Side-chain swaps in a minibinder against an archaeal THUMP domain

A site that mixes exposed nonpolar side chains with charged ones poses a two-part problem: a binder must cover the oily surface without leaving polar groups cut off from both water and a partner. The target here, the THUMP domain of tRNA (guanine(10)-N2)-dimethyltransferase from Methanocaldococcus jannaschii, presents such a site. All structures and binding effects described are computational predictions, with no experimental measurement behind them.

Target sequence: EGHRIIFRYNLEEKSVDLVDKIVNDFINSFKDFVANIDYPDIDESKSYAVRVLKLHKDEFTKSIDSLRIEKEIGGIIKLKTNAKVNLTKPDILVRVVILENTFFISNVL

Starting binder, 84 residues: SKRARGHKYVIFTGKGKPIVVVVEDENLTEDEVLFLIILVVIREKFKDGILSLKKIAKILEILVEEFGEEYRETAEEFLEELKQ

Predicted complex (target, then binder):
Amino acid sequence: EGHRIIFRYNLEEKSVDLVDKIVNDFINSFKDFVANIDYPDIDESKSYAVRVLKLHKDEFTKSIDSLRIEKEIGGIIKLKTNAKVNLTKPDILVRVVILENTFFISNVL
Amino acid sequence: SKRARGHKYVIFTGKGKPIVVVVEDENLTEDEVLFLIILVVIREKFKDGILSLKKIAKILEILVEEFGEEYRETAEEFLEELKQ
Repeated sequence: EGHRIIFRYNLEEKSVDLVDKIVNDFINSFKDFVANIDYPDIDESKSYAVRVLKLHKDEFTKSIDSLRIEKEIGGIIKLKTNAKVNLTKPDILVRVVILENTFFISNVL
Repeated sequence: SKRARGHKYVIFTGKGKPIVVVVEDENLTEDEVLFLIILVVIREKFKDGILSLKKIAKILEILVEEFGEEYRETAEEFLEELKQ
């Protein structure tokens, strides 16, 4: 069955100095979440790629390193699933969408 | 009995535990579900005063460019709904 989305948002504090911490917290939270998945939908028979999409373009989001996020999220998925990376025509496109300080991740479960 | 087979979407807010959404509607593609989930979040941020209509219009254009023109009508309807 479906789960309800409960979003808690703080008013945005735009500090470039905090970007690395925020990204690190996101990546570590994802890593912890993935560690608790018993039966991921992505498995060794599939290929995937990770793509970051920034919905809000300002000084804060410009300082987020999209390539770093793609590599680190991709690495976590690889370790969990042993799936193949295919940057050109993946079976599954894992989207990381950034809206202010909220990160959405699709299709990793 | 079907909990493990739904599409799962994870939302990270930068604080607290991530929110997991499971969608069992097999007629929706993963992009369709993600697009709709993003719209829900945009509506919440609009109602909370975090996002203005001007910013939302720009965000929706980015979404349509990335997800495809077939989403443009949905985005336009969403924006008109917010104006009311």

Each design applies several swaps to the current lead and is compared with it. The starting binder is the first lead.

Design 1. The L34K/I59V/L63K/F67Y variant is predicted to leave the binder far less able to bind. In the current lead, L34 on the first helix rests against target R95 and S106. On the second helix, I59 and L63 cover target L55, and F67 grazes target L53 and R95. The variant cannot be placed reliably, so its contacts are unknown. Replacing two interface leucines with lysines, one beside an arginine, plausibly trades packing for unfavorable charge.

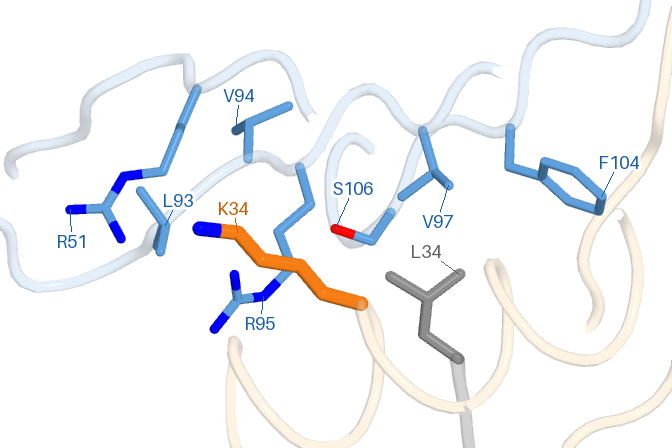
L34K, with the variant overlaid on the earlier pose near target R95, V97, F104 and S106, showing the old side chain in gray, the new one in orange and target residues in blue. In every panel, a dashed line is a polar contact in that particular model; the text follows the consensus of the predictions, so the two can differ.

Design 2. For V10T/F12K/K45L/E66I, the prediction is much worse binding. On the first strand, V10 and F12 originally meet target F33. In a shifted pose, T10 only brushes target H3 and R4, while K12 pairs its backbone with target I6. L45 still meets target L99, but I66 cannot form the salt bridges that E66 makes with target R51 and R95. The first helix also loses packing against target V97 and F104.

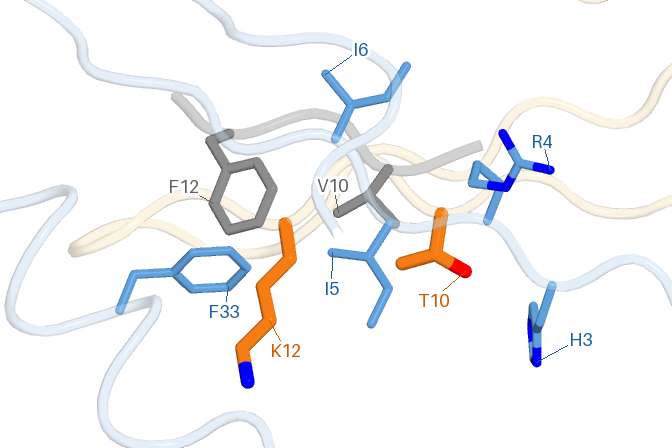
F12K and V10T near target H3, R4, I6 and F33, with the old binder overlaid on the new pose.

Design 3. Here F12K/K45L is examined, and predicted binding is essentially unaffected. K12 has no stable partner, while L45 on the first helix touches target L99 and E100. The pose shifts, and new backbone hydrogen bonds from binder I19 and V21 to target R8 and I6 may offset the lost contact with target F33. Because this pair is tolerated, the large loss in design 2 probably involves V10T, E66I or both.

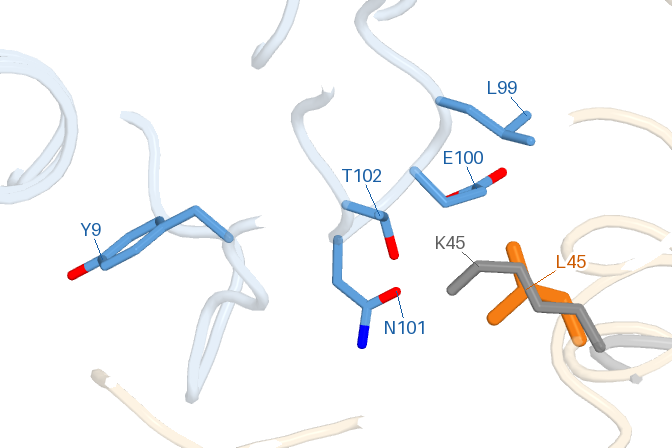
K45L beside target Y9, L99, E100 and T102.

Design 4. Relative to the current lead, E30L/E66F makes the modelled interaction weaker. L30, on the first helix, keeps the contact with target N107 and adds target R4. F66 lies against target R51, L53 and R95, with a backbone hydrogen bond to the last, but both salt bridges are gone. An aromatic ring seems a poor substitute for a carboxylate beside these arginines, although that swap is not tested alone.

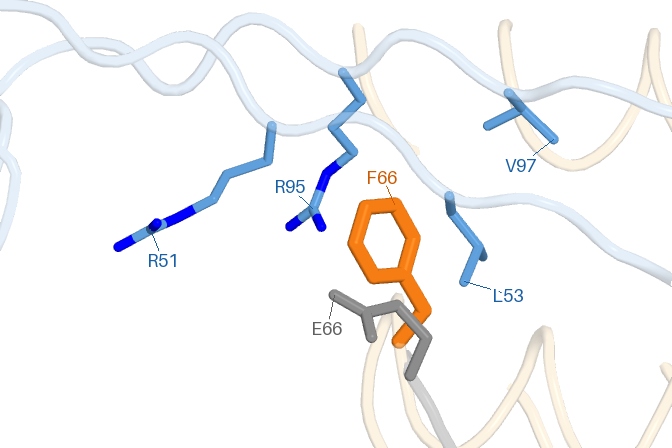
E66F among target R51, L53, R95 and V97.

Design 5. I11K/K15Y/D31E/K45S is expected to leave the binder about as potent as the current lead. Y15, in a loop, reaches target L11 and E12, where lysine only skimmed target N10. E31 preserves the salt bridge to target R95. K11 gives up a faint contact with target F7, and S45 no longer reaches target L99. The pose shifts, and gains and losses may cancel.

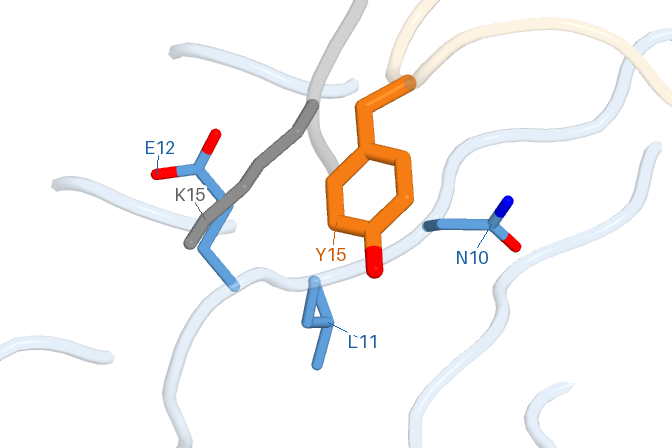
K15Y next to target N10, L11 and E12.

Design 6. Variant K8R/Y9F shows no appreciable change in computed affinity. Neither original residue, at the entrance to the first strand, has a steady partner. R8 now forms a backbone hydrogen bond with target N107, and F9 leans on target S106. These added contacts do not explain the flat result.

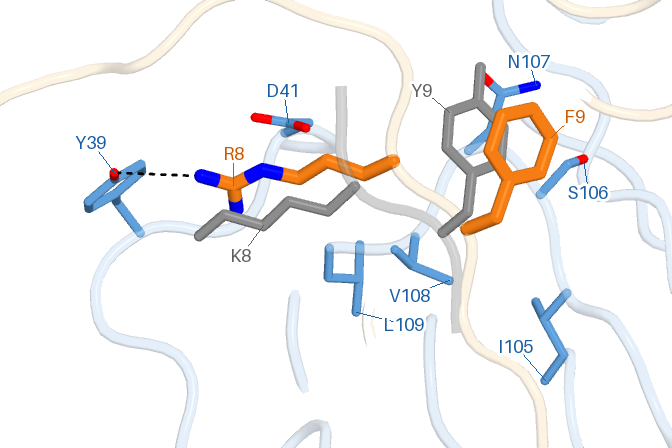
K8R and Y9F near target D41, S106 and N107.

Design 7. The I11V/V20L/E24R/I59F variant is predicted to be less able to bind. V11 loses a marginal contact with target F7. Two previously idle positions engage, with L20 meeting target I5 and F33 and R24 hydrogen bonding to target H3. F59 extends from target L55 to H56 and L99. The contact changes are mostly gains and do not account for the decline.

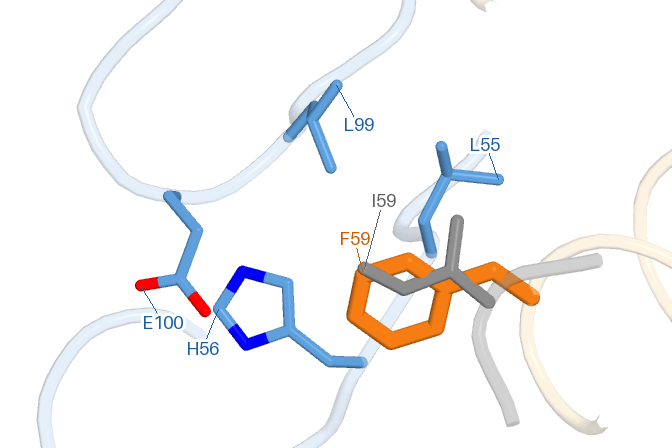
I59F beside target L55, H56 and L99.

Design 8. With K15R/E24K, modelled binding stays about the same. Both positions lie in loops at the margin of the interface. R15 exchanges a glancing contact with target N10 for one with target E12, and K24, like the glutamate it replaces, finds no lasting partner. The starting binder remains the current lead.

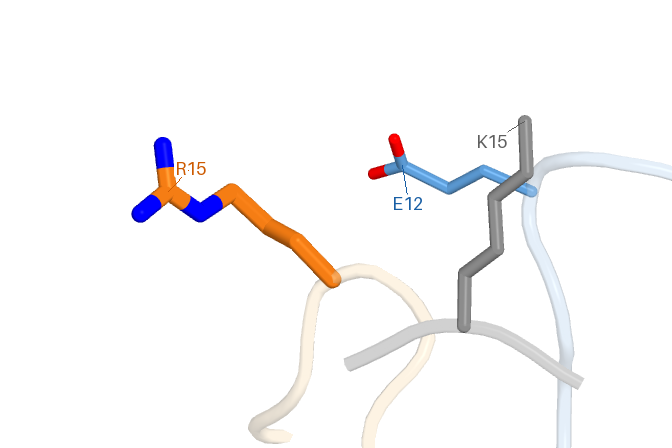
K15R near target E12, with the old binder overlaid on the new pose.

Design 9. Here K8Y/V10M is examined, and predicted binding is enhanced. V10 touches only target F33, whereas M10, in a shifted pose, reaches target F26, S29, F30, F33 and I105 and pairs its backbone with that of I105. Y8 adds a contact with target F33 that lysine lacked. Methionine's long, flexible side chain appears well suited to this aromatic recess between helix and strand, although the two swaps are not separated. Both are carried forward.

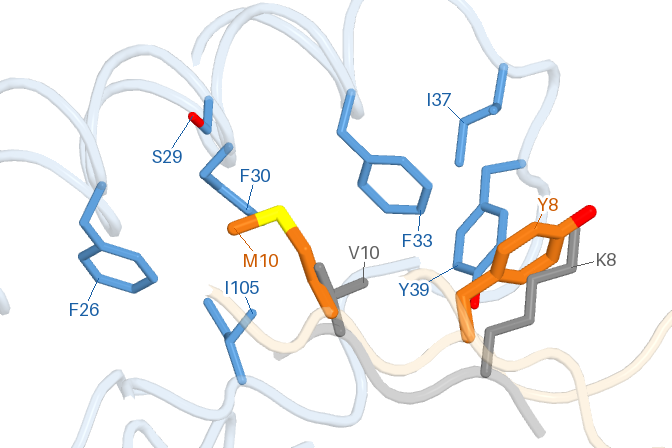
V10M and K8Y among target F26, S29, F30, F33 and I105.

Design 10. Relative to the current lead, V22T/E30L/K58E/I59S makes the computed interaction stronger. I59 offers only nonpolar contact with target L55 and L99. S59 stays against target L55 and hydrogen bonds to its backbone and to target H56, so a small hydroxyl group may suit this loop. Nearby, binder K55 gains a salt bridge to target D58, and binder I42 now covers target L99. T22 and E58 make no steady contact and L30 makes little, which suggests, without proving, that I59S matters most. All four swaps join the current lead.

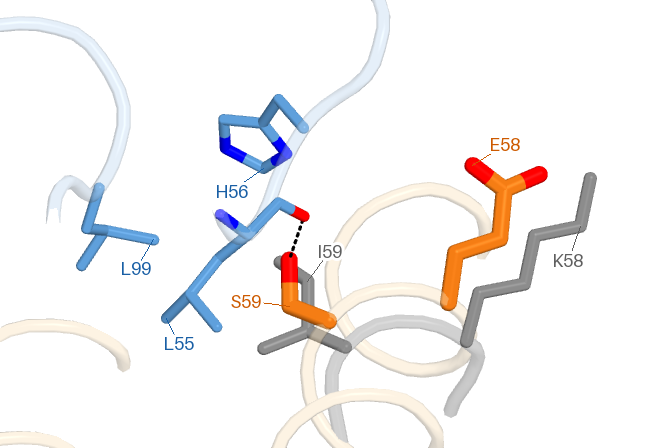
I59S and K58E near target L55, H56 and L99.

Design 11. L34I/L51F is expected to render the binder less potent. I34 keeps the contact with target S106 but exchanges target R95 for F104. The loop residue F51 retains leucine's contacts with target H56 and L99 and adds E100, while binder I42 loses target L99. Both swaps preserve nonpolar character, so altered shape may be disturbing the fit.

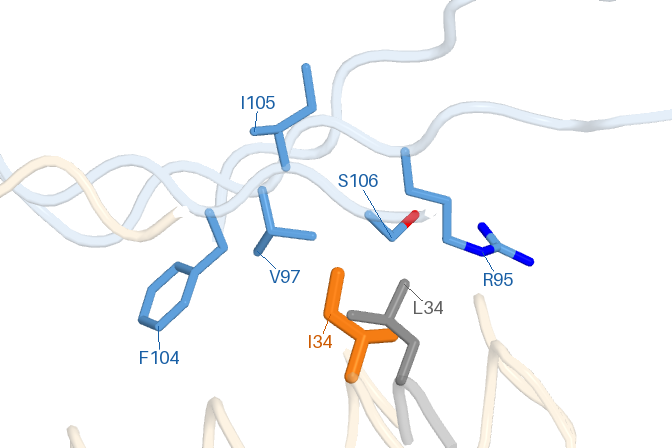
L34I beside target R95, V97, F104 and S106.

Design 12. Variant F12W/K55D/S59K/E66N shows a loss in predicted affinity. W12 keeps most of phenylalanine's contacts, reaches target I22 and hydrogen bonds to target S29. On the second helix, however, D55 loses the salt bridge to target D58, K59 loses the hydrogen bond to the backbone of target L55, and N66 loses the salt bridge to target R95. These polar losses plausibly outweigh anything the larger ring adds.

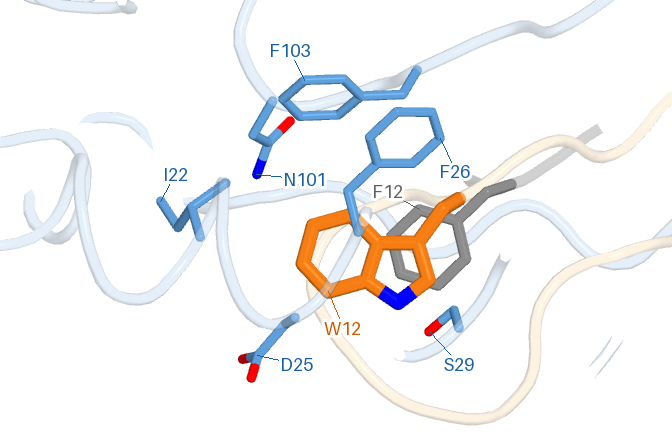
F12W among target I22, D25, F26, S29 and F103.

Design 13. The Y8K/K45L variant is predicted to be about as able to bind as the current lead. K8 retains contact with target F33 but not N107. L45 gives up a salt bridge to target E100 and a hydrogen bond to target T102, and rests on target Y9 and L99. New contacts elsewhere, including a backbone hydrogen bond between binder G14 and target N101, may compensate. Neither swap is kept.

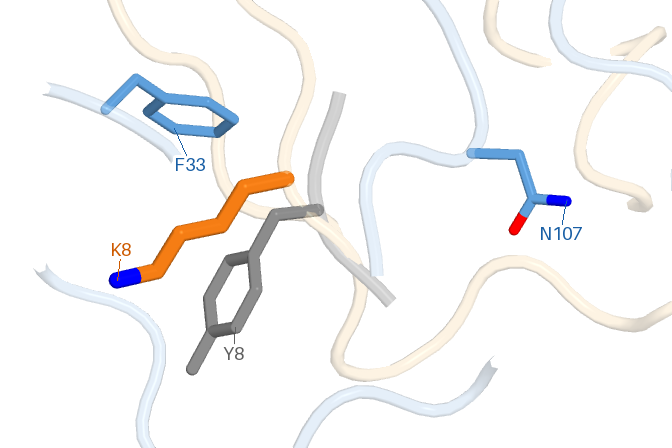
Y8K next to target F33 and N107.

Design 14. For Y8H/I38M, the prediction is far worse binding. H8 keeps target F33 and loses N107, much as K8 does in design 13, which casts suspicion on I38M in the first helix. M38 meets the same target residues as isoleucine, V97 and F104, so its contacts alone do not explain the drop. It may alter how the helices sit, since binder K55 and S59 lose their bonds to target D58 and the target L55 backbone.

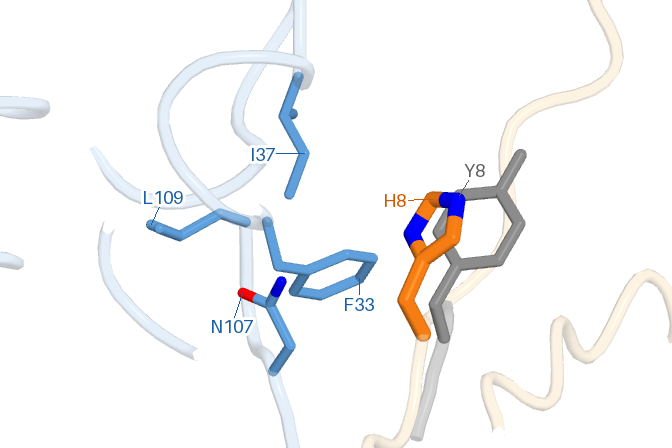
Y8H near target F33, I37, N107 and L109.

Design 15. Here T13Y/V20I is examined, and modelled binding is enhanced. Just past the first strand, T13 only grazes target N101 and T102, whereas Y13 settles against T102. Its binder neighbors also gain, with F12 reaching target I22 and G14 pairing its backbone with target N101. On the second strand, I20 meets target F33 as valine does. The benefit may come from better seating of the first strand's end. Both swaps are carried forward.

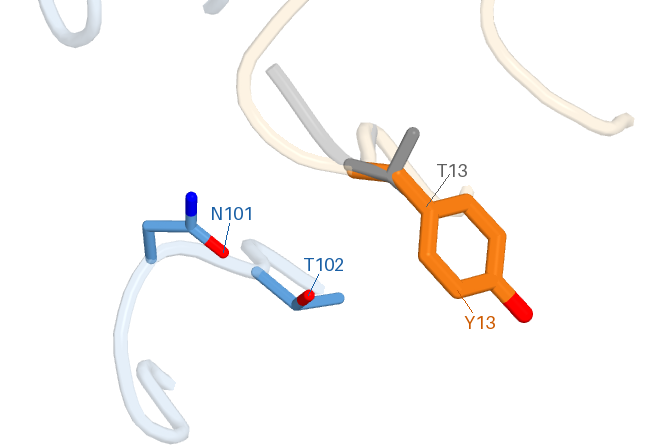
T13Y beside target N101 and T102.

Design 16. Relative to the current lead, I11V/K45I makes the predicted interaction weaker. V11 keeps target F104 and adds F7. I45 retains target L99 but loses lysine's polar bonds to target E100 and T102, and binder F12, I50 and L51 also lose packing. Because leucine and serine at binder position 45 appear in neutral designs, loss of charge alone is an incomplete explanation. Isoleucine's branching or I11V may contribute.

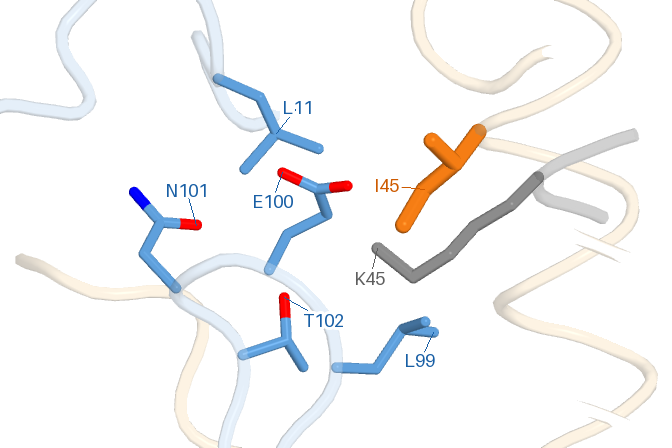
K45I near target L11, L99, E100 and T102.

Design 17. F12N/Y13Q is expected to render the binder far less potent. In the current lead, F12 nestles among target I22, D25, F26 and F103, and Y13 covers target T102. In the variant the pose shifts, N12 scarcely reaches target R8 and N10, and Q13 moves to target R8 and Y9. Binder Y8, Y9 and M10 lose packing too. The two rings probably help hold this strand in place, a role that F12, replaceable in design 3, may acquire only in the later pose.

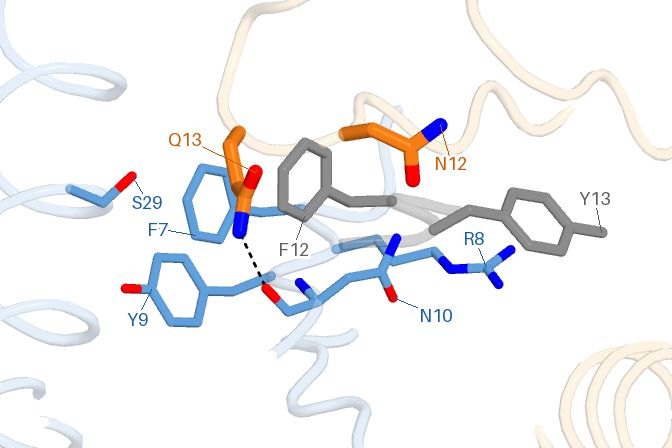
F12N and Y13Q near target R8, Y9, N10 and S29, with the old binder overlaid on the new pose.

The best design overall is design 15, which carries K8Y/V10M/T13Y/V20I/V22T/E30L/K58E/I59S. It is predicted to bind far better than the starting binder, and its interface is modelled with confidence.

Final sequence: SKRARGHYYMIFYGKGKPIIVTVEDENLTLDEVLFLIILVVIREKFKDGILSLKKIAESLEILVEEFGEEYRETAEEFLEELKQ

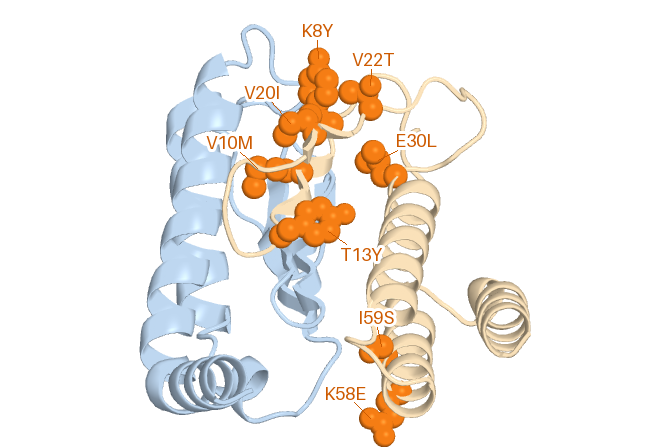
The final complex, with the target in pale blue, the binder in pale orange and side chains that differ from the start as orange spheres.

The predictions favor a binder strand that pairs with the backbone of target F103 and I105 while filling the adjacent nonpolar recess. Binder M10 supplies a flexible chain against target F26 and F30, F12 supplies a ring against target I22 and F103, and Y13 covers target T102. On the first helix, they favor retaining aliphatic L34, I38 and V41 over the target face that includes V97, L99, F104 and S106.

Around this core, the predictions favor matched polar groups: acids at binder positions 31 and 66 for target R95 and R51, lysine at 55 for target D58, and a small hydrogen-bonding residue at 59 for target L55 and H56. Binder positions 8, 15 and 45 accept some variation. Designs fare worse when they put lysine in place of interface leucines, remove the acid at 66, reshape 34 or 38, enlarge 59, or replace both rings at 12 and 13 with amides. Because the swaps come in groups, each of these single-position preferences remains an inference.